# Editing a minibinder against a Streptomyces HU family DNA-binding protein

The target was an HU family DNA-binding protein from Streptomyces.

Target sequence: MKKPTPIDARLTTTRLIAVVAADCGIPFPKAHEVVMATFDVIARAAAAGHDVAVTNFGTWLSSTAASRKARNPTNDKPVLVPAHQRVRFRVSPHLMDAVRRRDPEATIRKAPKGSKSPAAAATTTPAAE

Starting minibinder sequence: SNYEESKRMIGILKRLAKQLMAEADEVAARNGKSPEGKRRIEELDQEIMRVMMMIHDEMMKIQ

The two are predicted to dock like this:
Amino acid sequence: MKKPTPIDARLTTTRLIAVVAADCGIPFPKAHEVVMATFDVIARAAAAGHDVAVTNFGTWLSSTAASRKARNPTNDKPVLVPAHQRVRFRVSPHLMDAVRRRDPEATIRKAPKGSKSPAAAATTTPAAE
Amino acid sequence: SNYEESKRMIGILKRLAKQLMAEADEVAARNGKSPEGKRRIEELDQEIMRVMMMIHDEMMKIQ
Repeated sequence: MKKPTPIDARLTTTRLIAVVAADCGIPFPKAHEVVMATFDVIARAAAAGHDVAVTNFGTWLSSTAASRKARNPTNDKPVLVPAHQRVRFRVSPHLMDAVRRRDPEATIRKAPKGSKSPAAAATTTPAAE
Repeated sequence: SNYEESKRMIGILKRLAKQLMAEADEVAARNGKSPEGKRRIEELDQEIMRVMMMIHDEMMKIQ
């Protein structure tokens, strides 16, 4: 497996695309097309009120807060809070763990079957797998 | 020749892209949270995008 491009600075849109092109071994214009299409699809899904979940990465959560009646606590007059749309992002535990470790080779891809944990590899014979 | 001219242009464009990236990194470190710094970084990013496309176009001339 090809070693991922080291990330040593803030990534802008173009730099993100360049890293993807390098890591995937594809021409820059193709990487640009695919990366932008990916975020366009996420944007359209959120705009339509749908969630987008990426395993081991996180979830864009799209919702509509319904209108409700409330009272102004200062003068006790009724006020209407109108319906509004919102979107937020929830980080997966897998991604958060990689961040905590400062893993320079963090990935959202699944580990191959039979992979050992570091603690298990230190104390467990191959038969335990 | 067109081949040698394109190879020279690719080298120039690659050096320019590296220079623009380094400038964006410097702005991010010095001034990256201010509105002015964010605008400058975005401008540099757009320039880098154009340069990356020009590199590809030149490479296609020698393929």

Every structure and every effect on binding described here came from computation rather than experiment.

## Mutant 1: H56L

Predicted affinity for the target fell sharply after H56L. In the starting design, our first incumbent, H56 sat on the binder's second helix and rested against target P29. With leucine there, the binder could not be placed reliably. The flat, polar imidazole may have suited this spot better than a branched hydrocarbon.

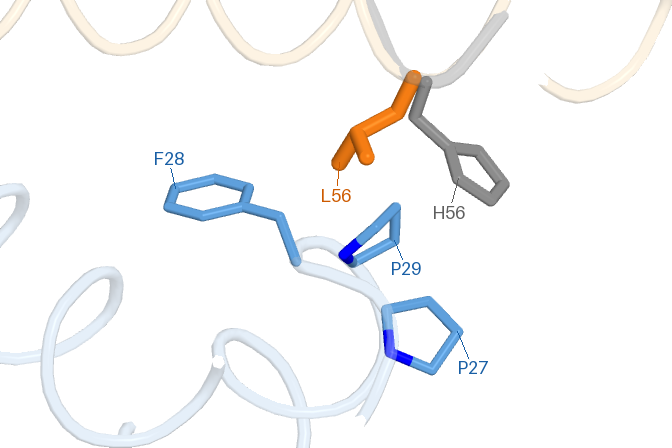
H56L overlaid on the incumbent's pose, with the old side chain gray, the new one orange and target P27, F28 and P29 blue. Dashes in these pictures mark polar contacts in a single prediction; the text follows the consensus of the predictions, so the two can differ.

## Mutant 2: D25I and M52Y

D25I and M52Y on the binder took modelled binding far below the incumbent's. D25, on the first helix, had only grazed target A9 and R10, while M52, on the second, had leaned on target F28. The pair removed a charge and replaced a flexible chain with a rigid ring. No trustworthy complex emerged, and neither edit could be blamed individually.

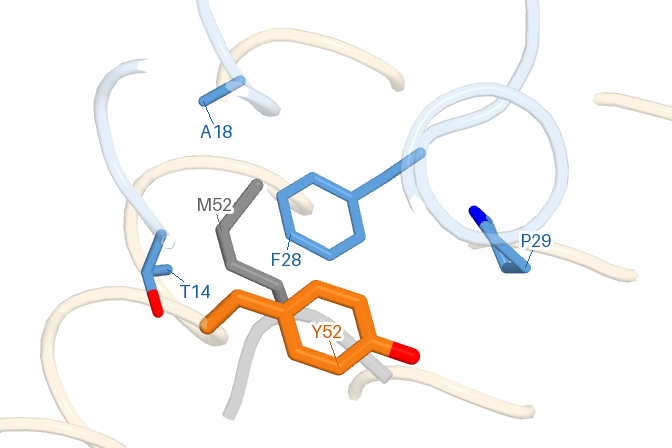
M52Y with target T14, A18, F28 and P29.

## Mutant 3: D45T and M53W

As far as predicted binding went, D45T with M53W was severely detrimental. On the second helix, D45 had hydrogen-bonded to target T12 and T14, and M53 had nestled against target F28, P29 and H32. Threonine lacked the carboxylate and tryptophan demanded more room, so either might explain why the mutant had no convincing placement.

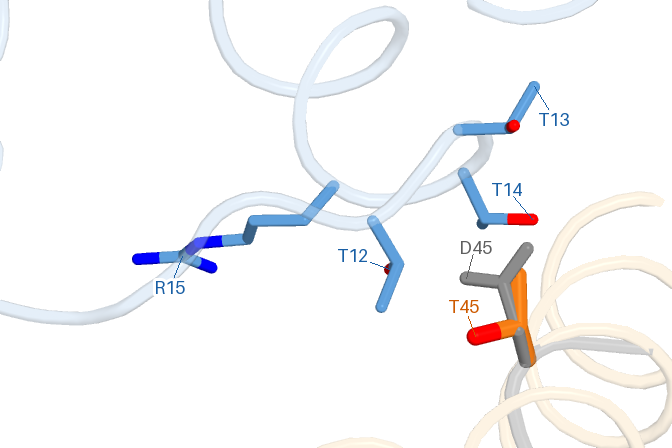
D45T overlaid on the incumbent's pose beside target T12, T13, T14 and R15.

## Mutant 4: D45P and I48L

Computed affinity was greatly reduced after D45P and I48L. The original residues, a helical turn apart, had both touched target T14, but the mutant's position was too uncertain to assign contacts. Proline could have both disturbed the helix and forfeited the aspartate's hydrogen bonds, although this pair did not separate the two edits.

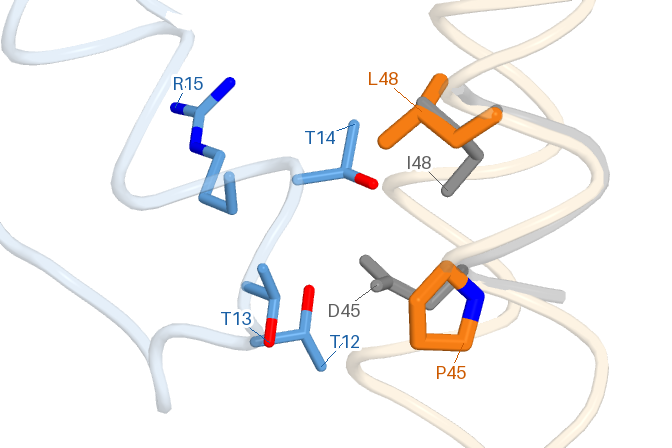
D45P and I48L overlaid on the incumbent's pose near target T12, T13, T14 and R15.

## Mutant 5: M53S

With M53S on the binder, predicted binding was far down against the incumbent, and no dependable binding mode remained. Serine was probably too short to cover the surface of target F28, P29 and H32 that methionine had reached.

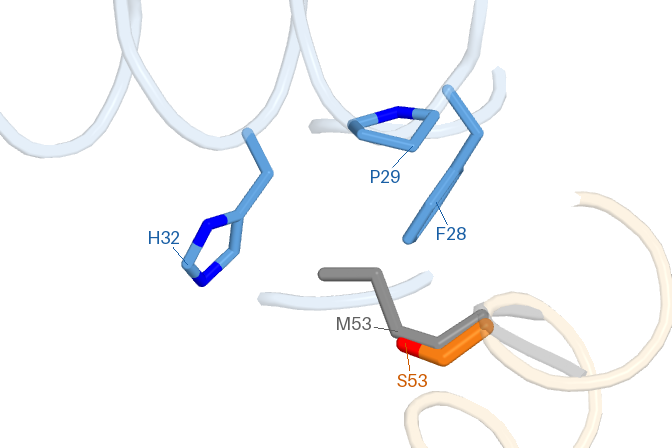
M53S overlaid on the incumbent's pose with target F28, P29 and H32.

## Mutant 6: M52Y and H56M

For modelled binding, M52Y with H56M was strongly detrimental. Binder M52 and H56 had lain against the neighbouring rings of target F28 and P29, respectively. Both replacements could in principle pack against rings, yet no credible complex formed. M52Y had now appeared in two poor mutants, though never alone.

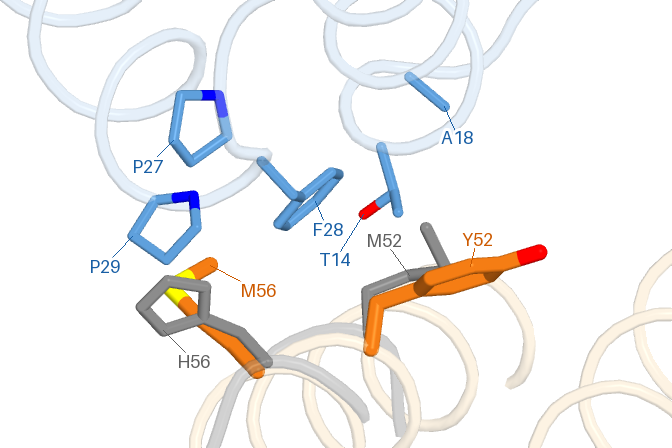
M52Y and H56M overlaid on the incumbent's pose near target T14, A18, P27, F28 and P29.

## Mutant 7: D25L and D45Y

Expected affinity dropped steeply after D25L and D45Y. Two binder carboxylates disappeared, one skimming target A9 and R10, the other at the hydrogen bonds to target T12 and T14. Tyrosine may have been too bulky for that close polar fit, but with two edits and no reliable structure, the cause stayed open.

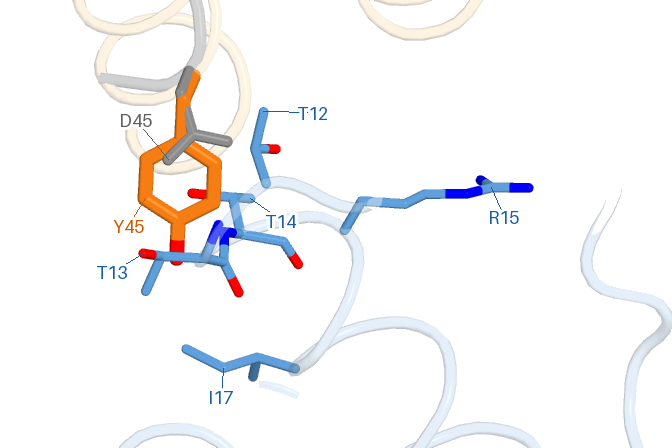
D45Y overlaid on the incumbent's pose beside target T12, T13, T14, R15 and I17.

## Mutant 8: M53Y

M53Y on the binder raised predicted binding above the incumbent's. Tyrosine kept methionine's contacts with target F28, P29 and H32 and added a hydrogen bond to H32. Its ring plausibly complemented this cluster of cyclic side chains while its hydroxyl offered the histidine a polar partner. The mutant became the incumbent.

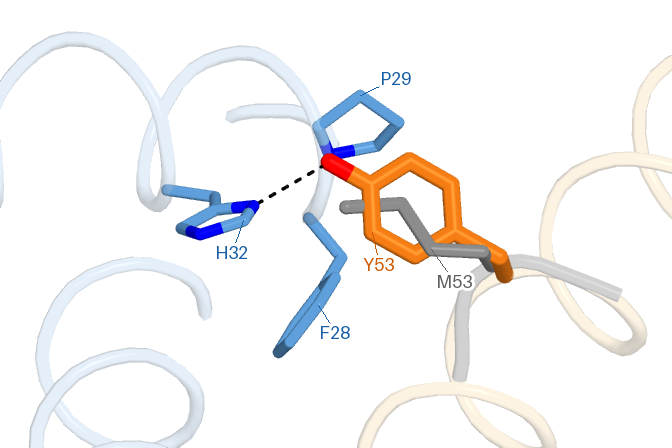
M53Y with target F28, P29 and H32.

## Mutant 9: H56V

As far as computed binding went, H56V was detrimental. Valine still touched target P29, as histidine had, so a lost partner did not explain the decline. The smaller side chain perhaps covered the proline less fully. The binder kept H56.

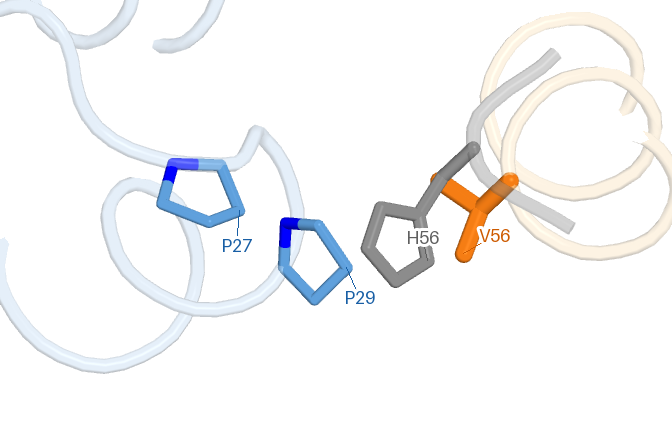
H56V beside target P27 and P29.

## Mutant 10: M49E

Predicted affinity was reduced after M49E. From the second helix, methionine had spanned target T14, F28 and H32. Glutamate retained T14 and H32 and even hydrogen-bonded to the histidine, but lost F28. The new bond apparently did not repay the lost packing and the cost of putting a charge in a partly nonpolar site. M49 stayed.

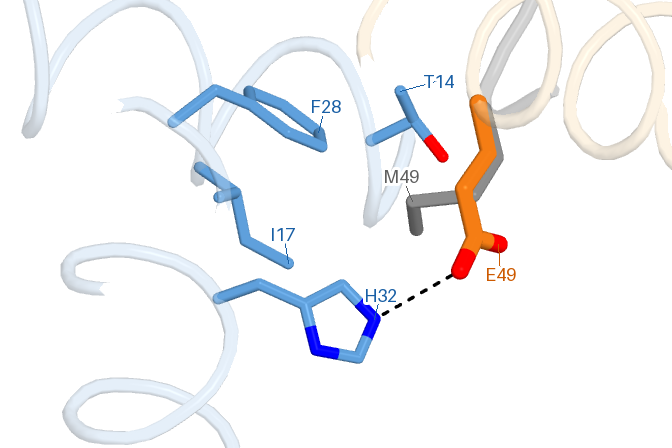
M49E among target T14, I17, F28 and H32.

## Mutant 11: N31D

N31D on the binder left modelled binding about level with the incumbent's. Neither asparagine nor aspartate at this loop position made persistent contact with the target, which probably explained why the added charge mattered so little. The edit was not carried forward.

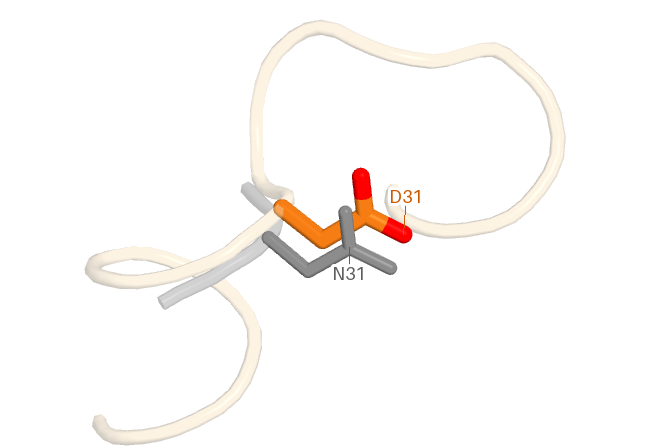
N31D, with no target residue near enough to be drawn.

## Mutant 12: Y53R

For predicted binding, Y53R was highly detrimental. Tyrosine had covered target F28, P29 and H32 and hydrogen-bonded to the last, whereas the arginine mutant had no well-defined placement. Length and hydrogen-bonding capacity seemed insufficient here when they came on a flexible, charged side chain.

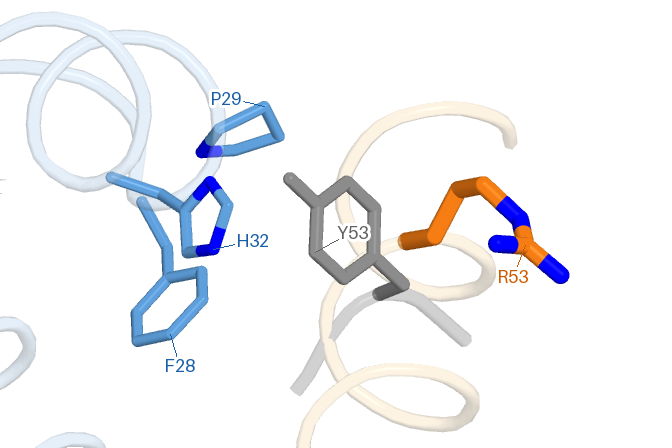
Y53R with target F28, P29 and H32.

## Mutant 13: M52W

Computed affinity declined after M52W. Tryptophan preserved methionine's contact with target F28 and also reached target A18, so the contacts alone did not account for the loss. The rigid indole may have fitted less comfortably than the pliable methionine, which was retained.

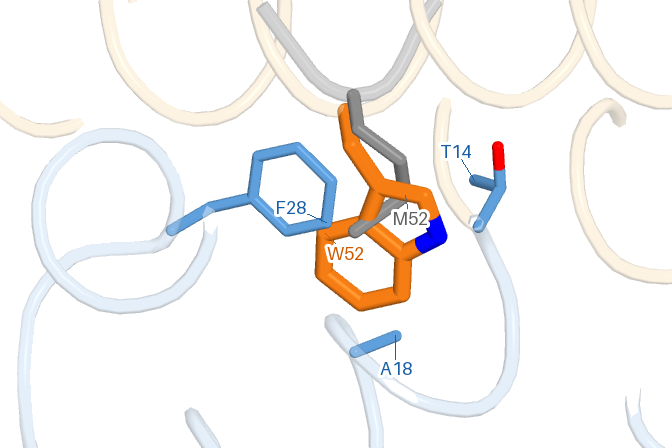
M52W near target T14, A18 and F28.

## Mutant 14: D45A

With D45A on the binder, expected binding fell far below the incumbent's. Aspartate had packed against and hydrogen-bonded to target T12 and T14, with bonds to T14 involving the backbone of each partner. The alanine mutant could not be positioned with any certainty. Since alanine is small and favours helices, this lone edit pointed to the missing carboxylate rather than to crowding or a broken helix.

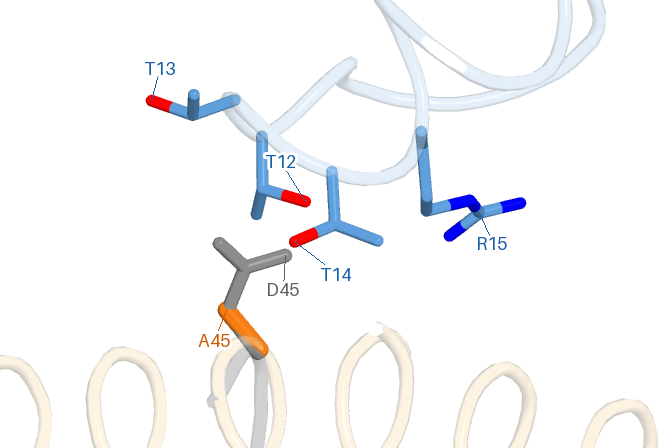
D45A overlaid on the incumbent's pose beside target T12, T13, T14 and R15.

## Mutant 15: A24S and M59Q

As far as predicted binding went, A24S with M59Q was beneficial. Binder position 24 lay on the first helix and position 59 near the end of the second, and neither engaged the target consistently before or after. Both edits increased polarity, but the contacts offered no explanation and neither edit could take sole credit. Both passed into the new incumbent.

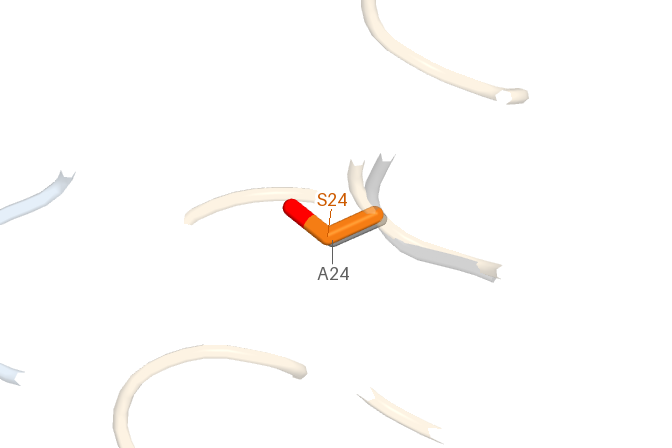
A24S, with no target residue close enough to be shown.

## Mutant 16: I48L

Modelled affinity improved after I48L. Isoleucine had touched only target T14, while leucine reached both T14 and R15. Moving the branch one carbon farther from the backbone probably let the side chain lie better along the target helix. This also suggested that proline had been the trouble in the earlier pairing with D45P, albeit in a different background. I48L joined the incumbent.

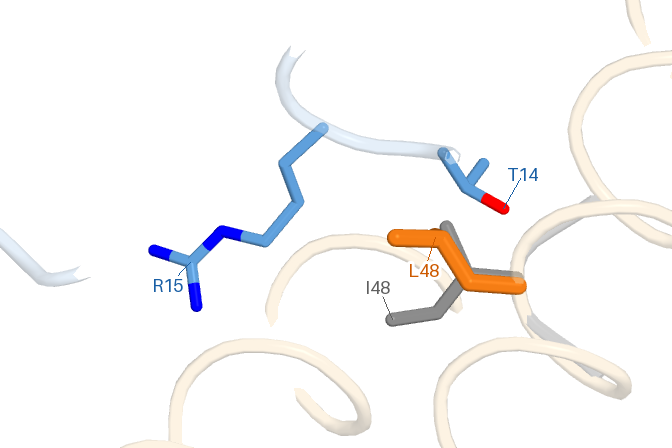
I48L with target T14 and R15.

## Mutant 17: Y53E

Y53E on the binder sent predicted binding far down relative to the incumbent. Glutamate held no lasting contact with the target, giving up both the packing against F28, P29 and H32 and the hydrogen bond to H32. Like arginine, it suggested that a charged chain was a poor substitute for the phenol ring.

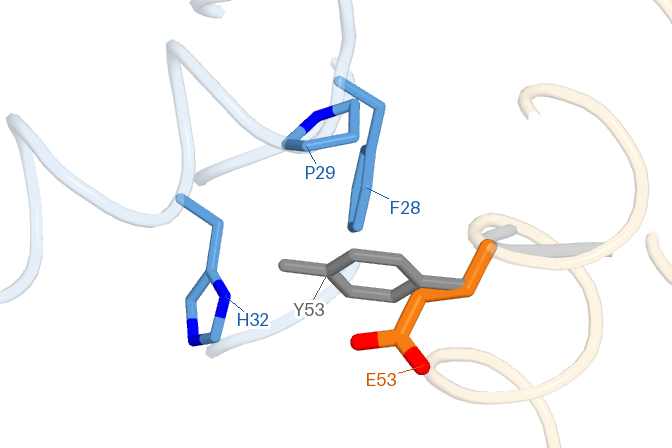
Y53E with target F28, P29 and H32.

## Mutant 18: M49W and M52R

For computed binding, M49W with M52R was severely detrimental. W49 kept target T14, F28 and H32 and added T13 and I17, while R52 kept target F28 and added A18. Elsewhere, target R10 gained hydrogen bonds from binder S24 and a salt bridge with binder D25.

However, binder D45 lost its packing against target T12 and its backbone-mediated hydrogen bonds with target T14. The larger side chains may have shifted the binder, trading a precise polar fit for broader but less useful contact. Neither edit was kept.

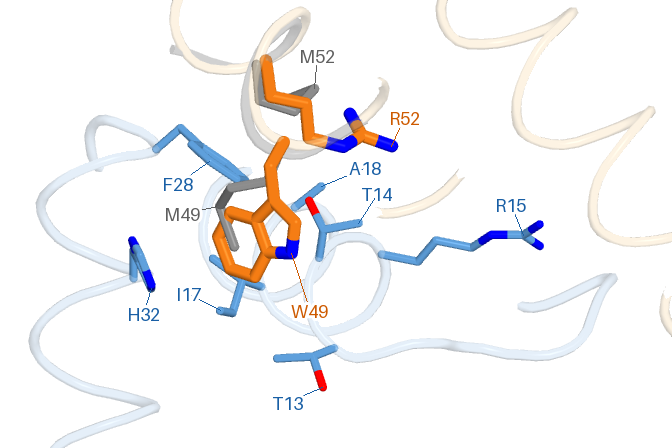
M49W and M52R among target T13, T14, R15, I17, A18, F28 and H32.

## The design with A24S, I48L, M53Y and M59Q

The best design overall was mutant 16, which was predicted to bind far better than the starting design. Its confidently modelled interface lay mostly along the binder's second helix. From the first helix, M21 still rested against target R15, and D25 formed a salt bridge with that arginine that the starting model had lacked.

Final sequence: SNYEESKRMIGILKRLAKQLMAESDEVAARNGKSPEGKRRIEELDQELMRVMYMIHDEQMKIQ

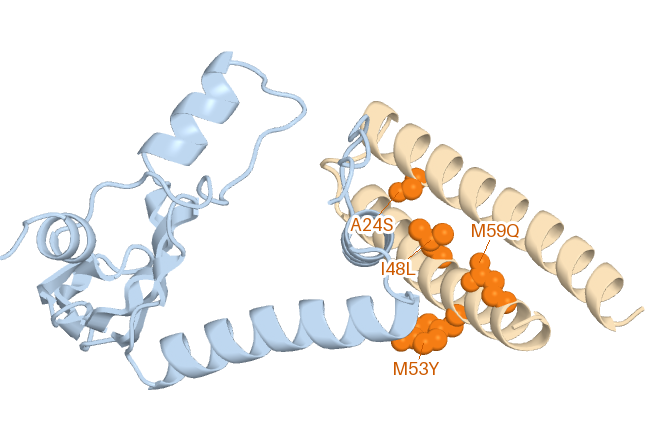
The final complex, with the target pale blue, the binder pale orange and the side chains that differ from the start as orange spheres.

## What the target wanted from a binder

The predictions favoured a helix joining a compact polar anchor to a largely nonpolar stripe. The anchor was binder D45, hydrogen-bonded to target T12 and T14, and every mutant that replaced it fared far worse. Next to it, leucine was preferred to isoleucine at binder position 48, against target T14 and R15, with binder M21 and D25 also engaging R15.

Around target F28, P29 and H32, the models favoured flexible methionines at binder positions 49 and 52, a tyrosine at 53 that could both pack and hydrogen-bond, and histidine over leucine or valine at 56. They argued against small or charged side chains at 53, glutamate at 49 and extra bulk at 52. Reaching more target residues did not guarantee better predicted binding, particularly when the contacts around binder D45 were lost in exchange.